Mutating a nanobody against proteophosphoglycan

The target was proteophosphoglycan from Alphaproteobacteria, possibly a single domain of it: MLDPEIKKTTKNICGDFNIKIDKNGLWYYQGTPINRKSLIKLFSSILTKDKEGIYWLTTPYERGTIQVDDVPFIVVDMKNKGVGSLQEIDFMTNIDRIIPLGPRYELWLDSKANIGNDLPYIDTGKGLSARLARNIFYQLIDLGEVIENQNESYVRIWSRGKSFRLGSF

The starting nanobody was: QVQLQESGGGLVQPGGSLRLSCAASGSSLKDNNVGWYRQAPGKQREPVAISYGDYFTYYAEPVKGRFTISRDNAQNKVYLQMNSLKPEDTAVYYCWLLDVNYGEESWGQGTQVTVSS

Here is the predicted structure of the unmutated complex.
């Protein structure tokens, strides 16, 4: 439970807010789960990441840091319409945010040395990112087309006029 | 597309009161961040009062105790009650919304408040 005195103060001191977002997108305050989705959405709306990779909750009056283990958001649902190069794919995050895959919000794969697998991420703006849940990534691959050439085979997916590579095999 | 329309500005004597209103369309105010900024001639736009969902409220130091932000989620409106007005409160006042689902700011066109004897 977040400290109710925050509603009464005129400012919070800059520093660590003692908030953590774990690698599964779960939020904690001082180690205790935050269960109110509306509060998580509010904090997400003032969340930023600076050039040094530090995450901040920022208002015009005050700011403080939070810990983010991987990314602040997780894509937990997707919908698509259209076919081929006319396809439009929308992702939905665990905080109900809709991210339209395309030139403005791009997808990429990132290899984690300790995991050995490519992990799919999408830009969500303000320097922030989401990771696709594994089942969503497999659904996305199923919508893709296999491209084969002399040196490689890979999966390509279209959204909003832009193609994205979803891995090689 | 979110649209914000302010009203309630005008000319008032020092010590007087005004109530600004902002009607929103295209998005619900419920759970979103809403508030008021102002811009005096030759100055940068500055926050005045912001309601962060129903969790906490920010007031700029010069207006604390004199201004009160409130919202009516059923009518999708946000208000700024301005009491004990001073000449330095003269500015264009802008309604502001930050949508928590899409992370986008929206601004009204502004309403002029002039405090002069």
């Amino acid at each position: 439970m977040l400290d109710p005195e925050i509603k009464k103060t005129t400012k919070n001191i800059c520093g660590d807010f003692n908030i953590k977002i774990d690698k599964n997108g779960l939020w904690y305050y001082q180690g205790t789960p935050i269960n109110r989705k509306s509060l998580i959405k509010l904090f997400s709306s003032i969340l930023t990441k600076d050039k040094e990779g530090i995450y901040w909750l920022t208002t015009p009056y005050e700011r403080g840091t939070i810990q983010v283990d991987d990314v602040p958001f997780i894509v937990v649902d997707m919908k698509n319409k259209g076919v081929g190069s006319l396809q439009e794919i929308d992702f939905m995050t665990n905080i109900d945010r809709i991210i339209p895959l395309g030139p403005r919000y791009e997808l990429w794969l990132d290899s984690k040395a300790n995991i050995g697998n490519d992990l799919p991420y999408i830009d969500t703006g303000k320097g922030l990112s989401a990771r696709l849940a594994r089942n969503i990534f497999y659904q996305l691959i199923d919508l893709g087309e296999v491209i084969e050439n002399q040196n490689e085979s890979y999966v390509r997916i279209w959204s909003r006029g832009k193609s994205f590579r979803l891995g090689s095999f | 597309q979110v649209q914000l329309q302010e009203s309630g500005g005008g000319l008032v004597q020092p010590g007087g009161s005004l109530r600004l209103s902002c009607a929103a369309s295209g998005s619900s105010l419920k759970d979103n961040n809403v508030g008021w900024y102002r811009q005096a001639p030759g100055k940068q736009r500055e926050p005045v009062a912001i309601s962060y969902g129903d969790y906490f409220t920010y007031y700029a130091e010069p207006v604390k105790g004199r201004f009160t932000i409130s919202r009516d989620n059923a009518q999708n409106k946000v208000y700024l009650q301005m009491n004990s007005l001073k000449p330095e409160d003269t500015a264009v006042y802008y309604c502001w919304l930050l949508d928590v689902n899409y992370g986008e700011e929206s601004w009204g066109q502004g309403t002029q408040v002039t405090v002069s004897s």

Every structure and binding effect described here is a computational prediction, not a measurement.

The first variant changed the nanobody's CDR3 asparagine 101 (numbered sequentially along the chain) to leucine, and it ranked worse than the starting design, which remained the parent. Asn101 had hydrogen-bonded to target Lys41, a bond that leucine's side chain cannot form. The variant had no reliable pose to show what happened instead.

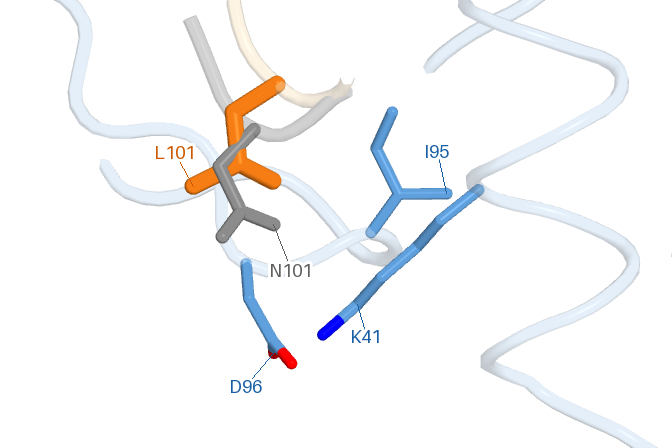
Asparagine 101 to leucine, with the old side chain gray, the new one orange, and target Lys41, Ile95 and Asp96 blue. Here and below, any dashes link polar atoms that lie close in one sampled model; the discussion ignores those that don't recur across predictions.

Pairing asparagine 101 to leucine with glycine 53 to serine, in CDR2, also ranked worse. Gly53 had only grazed target Leu42. The complex was again uncertain, and the serine did not rescue the leucine mutation.

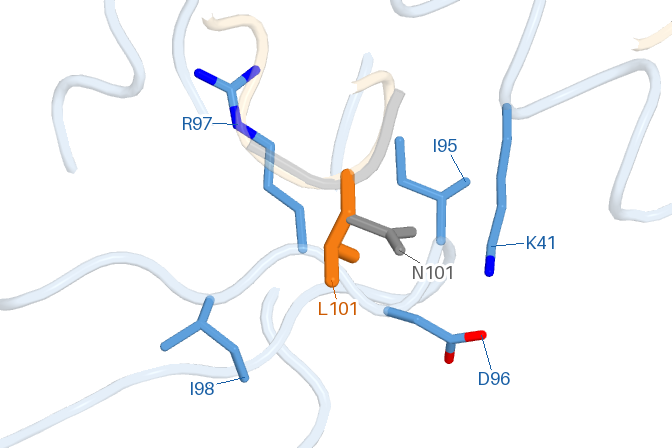
Asparagine 101 to leucine, overlaid on the parent's pose near target Lys41, Asp96 and Ile98.

Mutating CDR2 tyrosine 58 to glycine left the ranking about the same, and the parent was kept. The ring had rested against target Tyr61, which glycine hardly reached. Elsewhere, binder Leu98 lost its packing with target Ser45, while binder Asn101 gained a backbone hydrogen bond with target Ile98, perhaps offsetting the losses.

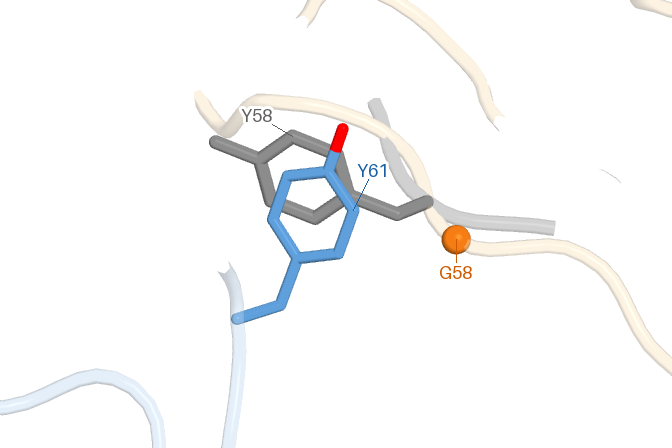
Tyrosine 58 to glycine beside target Tyr61.

Tyrosine 58 to leucine, together with CDR3 valine 100 to asparagine, ranked roughly level with the parent and was not adopted. Leu58 lay against target Thr59 and Tyr61, but the polar Asn100 gave up valine's packing with target Lys41 and Ser45. The backbones of binder Ala60 and Asn101 gained hydrogen bonds to target Tyr61 and Ile98, respectively, so gains and losses may have balanced.

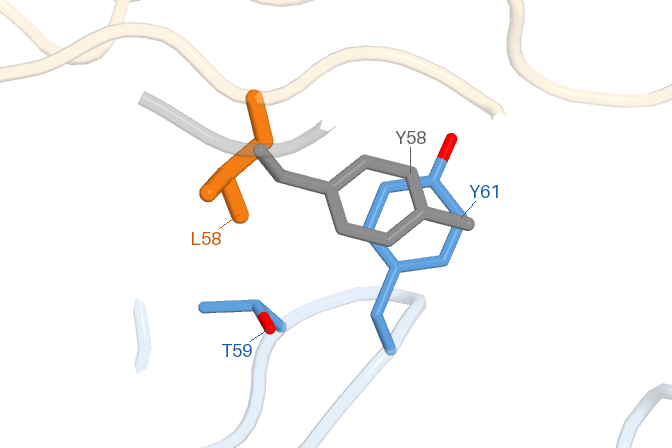
Tyrosine 58 to leucine with target Thr59 and Tyr61.

Valine 100 to alanine ranked worse. Alanine's lone methyl group probably covered less of target Lys41 and Ser45 than valine had, though no dependable pose confirmed this.

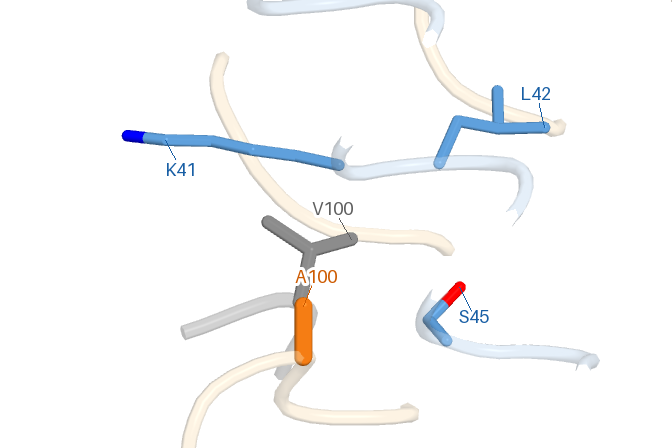
Valine 100 to alanine, overlaid on the parent's pose near target Lys41, Leu42 and Ser45.

The variant combining valine 100 to histidine with asparagine 101 to leucine ranked better and became the parent. His100 still leaned on target Lys41. Leu101 gave up asparagine's bond to that lysine, but packed against target Ile98 and hydrogen-bonded to it backbone to backbone. Binder Tyr52 meanwhile lost its packing with target Thr59. Since the leucine alone had ranked worse, histidine made the difference in this pairing, possibly by letting the loop settle against the hydrophobic isoleucine. Histidine was not tested alone.

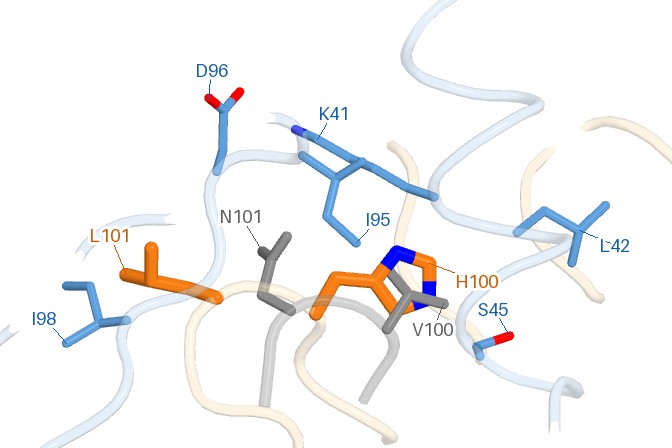
Valine 100 to histidine and asparagine 101 to leucine near target Lys41, Ser45 and Ile98.

Against this new parent, tryptophan 96 to phenylalanine plus glutamate 104 to aspartate, both in CDR3, ranked worse. Neither residue at position 96 held a steady target contact. Glu104 had formed a salt bridge with target Arg104, which Asp104 only brushed. Aspartate keeps the charge but is one carbon shorter, so lost reach is a plausible cause, although the tryptophan mutation may have contributed.

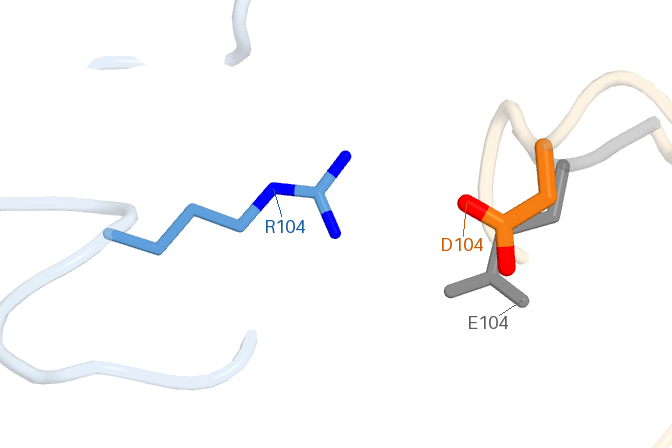
Glutamate 104 to aspartate opposite target Arg104.

In CDR2, phenylalanine 56 to leucine with tyrosine 59 to phenylalanine ranked worse too. Phe56 had packed against target Leu42 and Thr59, whereas the smaller leucine met target Tyr61. Binder position 59 lost its hydrogen bond to that tyrosine. Because the bond came from the backbone, its loss suggests a local shift rather than a direct need for the hydroxyl.

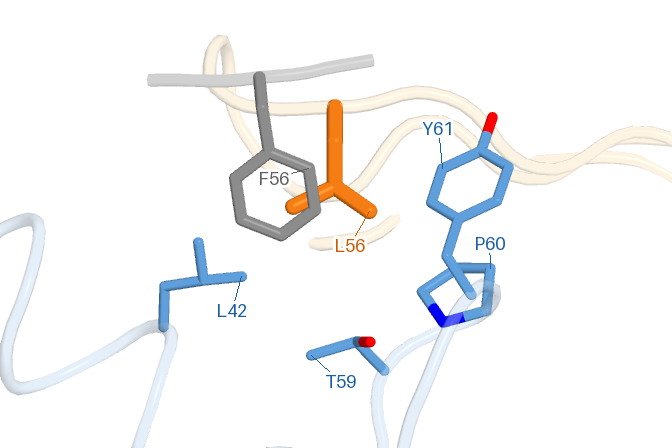
Phenylalanine 56 to leucine among target Leu42, Thr59, Pro60 and Tyr61.

When CDR2 tyrosine 52 was mutated to glycine, the variant ranked far worse. The ring had covered target Leu42 and Ile46, a hydrophobic patch on a helix. Without it the nanobody could not be placed confidently, suggesting that this side chain served as an anchor.

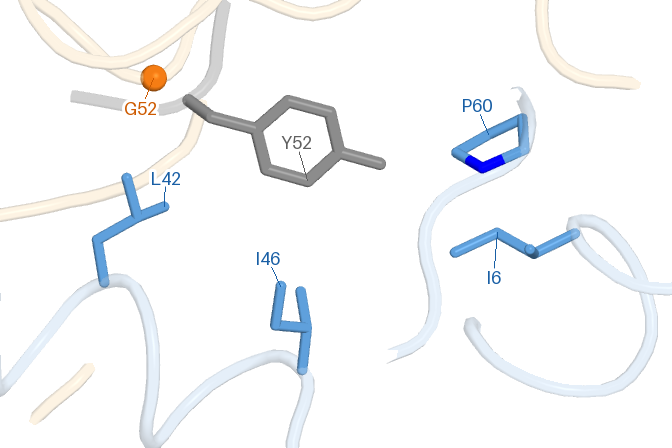
Tyrosine 52 to glycine, overlaid on the parent's pose near target Leu42, Ile46 and Pro60.

Tyrosine 58 to histidine ranked far worse as well. In this parent, Tyr58 lay against Pro60 and Tyr61 in a target loop. The more polar histidine ring may suit that surface poorly, but the variant gave no trustworthy pose to check.

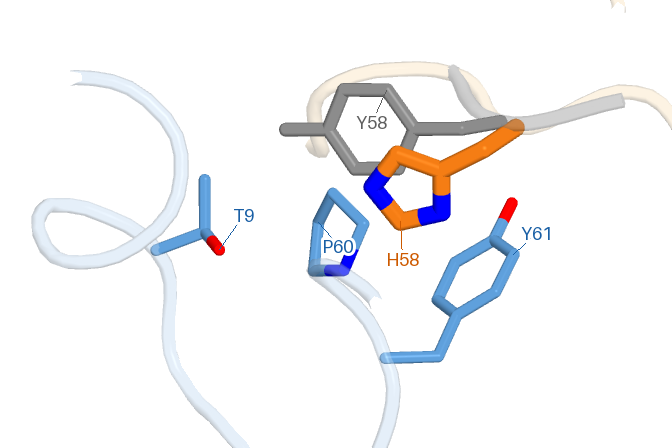
Tyrosine 58 to histidine, overlaid on the parent's pose near target Pro60 and Tyr61.

Changing CDR3 glycine 103 to lysine gave a variant that ranked far worse. Gly103 had lightly touched target Arg97, and the new complex was too uncertain to interpret. A long, positive side chain might crowd the site and repel the arginine, or the loop might need glycine's flexibility.

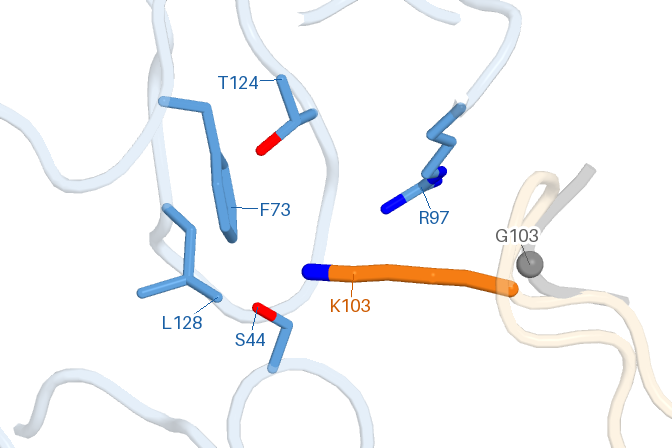
Glycine 103 to lysine, overlaid on the parent's pose near target Ser44, Phe73 and Arg97.

Tyrosine 58 to valine ranked better and was carried forward. Val58 kept the contact with target Tyr61 while the nanobody shifted. Binder Ile50 now packed against target Pro60, and the binder's framework Pro47 met target Tyr61 through packing and a backbone hydrogen bond. A compact hydrophobic residue may have let these neighbors approach while still supplying a contact that glycine could not.

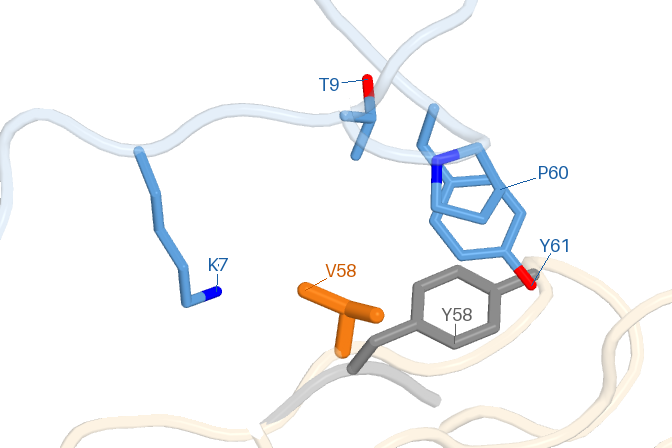
Tyrosine 58 to valine beside target Pro60 and Tyr61.

With CDR2 tyrosine 55 mutated to phenylalanine, the ranking hardly moved, so the parent stayed. The ring still lay against target Arg36, Ser38, Leu39 and Leu42. Removing the hydroxyl cost the hydrogen bonds to target Ser38 and the Leu39 backbone, which apparently added little to predicted binding.

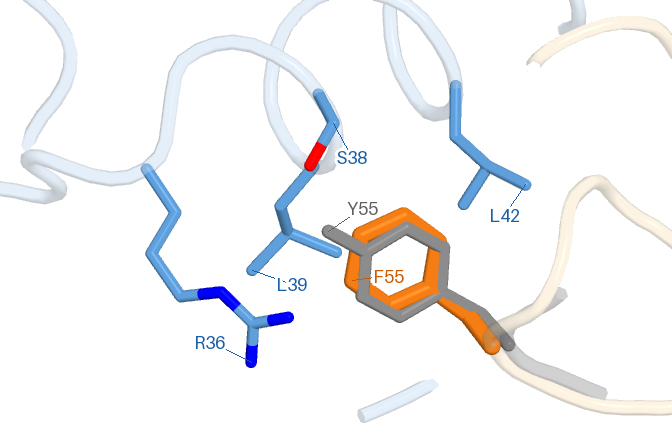
Tyrosine 55 to phenylalanine with target Arg36, Ser38, Leu39 and Leu42.

A CDR3 variant carrying tyrosine 102 to serine and glycine 103 to leucine ranked worse. Tyr102 had packed against target Ile98, whereas serine merely skimmed target Arg97. In a shifted pose, Leu103 gained packing with target Ser45 and Arg97, but binder His100 left that serine. Binder Leu101 moved to target Asp96, losing both its packing and its backbone bond with target Ile98. The new contacts seemingly could not replace the old ones, though neither mutation can be blamed separately.

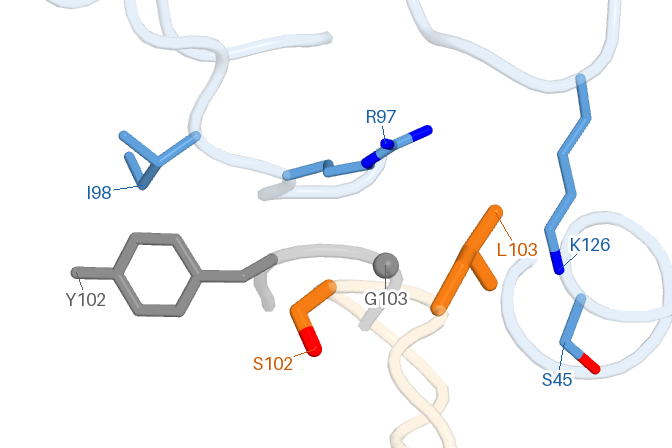
Tyrosine 102 to serine and glycine 103 to leucine near target Ser45, Arg97 and Ile98.

Asparagine 33 to serine in CDR1, combined with leucine 98 to arginine in CDR3, ranked far worse. Asn33 had hydrogen-bonded to target Ser45, and binder Leu98 had sat just within reach of target Ser45 and Lys126. No convincing pose emerged. Serine may be too short for the bond, or arginine may be repelled by the lysine.

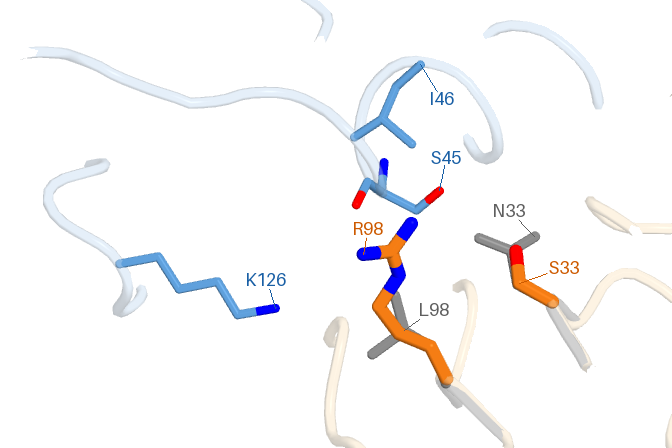
Asparagine 33 to serine and leucine 98 to arginine, overlaid on the parent's pose near target Ser45, Ile46 and Lys126.

Mutating tyrosine 52 to valine likewise ranked far worse. Tyr52 had spanned target Leu42, Ile46 and Thr59, and with valine the nanobody's placement became unreliable. Taken with the glycine result, this suggests that the patch needs a large side chain and that hydrophobicity alone is insufficient.

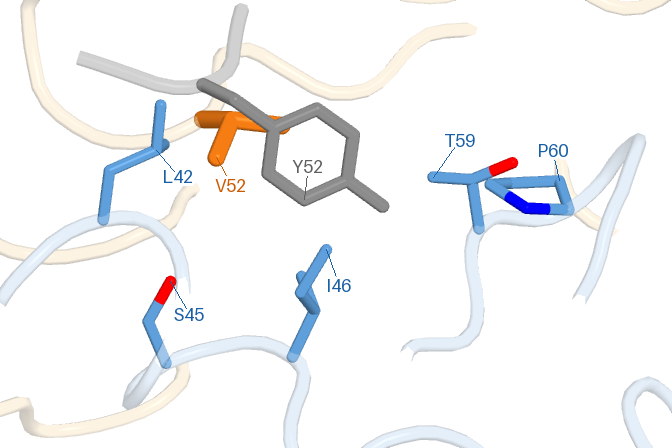
Tyrosine 52 to valine among target Leu42, Ile46 and Thr59.

Glycine 53 to serine together with tyrosine 55 to phenylalanine ranked better, making this variant the parent. Ser53 only grazed target Leu42, as glycine had, while Phe55 kept none of tyrosine's steady contacts with target Arg36, Ser38, Leu39 and Leu42. These contacts do not explain the gain. Phenylalanine alone had been neutral in the same parent, which points to the serine, at least in this combination, perhaps through an effect on loop shape.

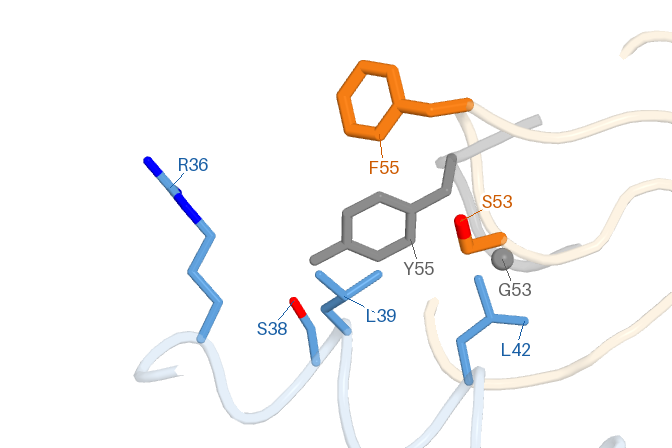
Glycine 53 to serine and tyrosine 55 to phenylalanine near target Arg36, Ser38, Leu39 and Leu42.

That variant was the best overall, carrying glycine 53 to serine, tyrosine 55 to phenylalanine, tyrosine 58 to valine, valine 100 to histidine and asparagine 101 to leucine. It ranked far better than the start, and its interface was predicted with moderate confidence.

Its sequence was: QVQLQESGGGLVQPGGSLRLSCAASGSSLKDNNVGWYRQAPGKQREPVAISYSDFFTVYAEPVKGRFTISRDNAQNKVYLQMNSLKPEDTAVYYCWLLDHLYGEESWGQGTQVTVSS

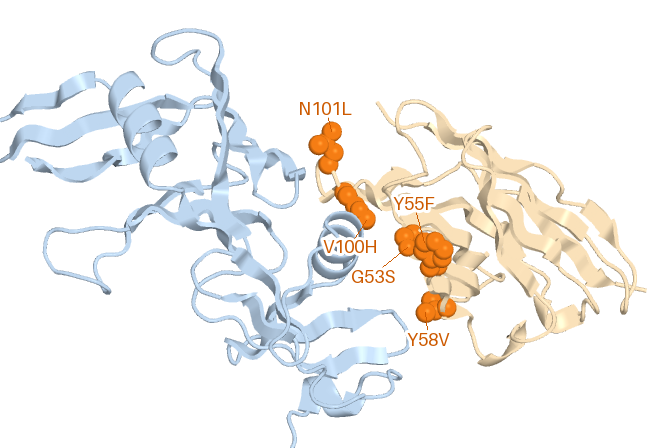
The whole final complex, with the target pale blue, the nanobody pale orange and the side chains that differ from the start as orange spheres.

For this target, the predictions favor a large aromatic residue at binder position 52, covering target Leu42, Ile46 and Thr59. At the target's Pro60 and Tyr61 they favor a compact hydrophobic residue, binder Val58, supported by Pro47, Ile50 and Ala60. In CDR3, they favor His100 and Leu101 together, with the histidine hydrogen-bonding to target Ser45 and the leucine joining binder Tyr102 against target Ile98. Binder Ser53 with Phe55 is also preferred, for reasons that remain unclear.

On the less direct evidence of paired mutations, the predictions favor keeping binder Asn33 for target Ser45, binder Phe56 for target Thr59, and a glutamate at binder position 104 to reach target Arg104. They disfavor shrinking binder position 52, placing histidine at 58 or alanine at 100, and introducing Leu101 without His100. Bulky replacements for binder Gly103 are also best avoided, as is, probably, positive charge facing target Arg97 or Lys126.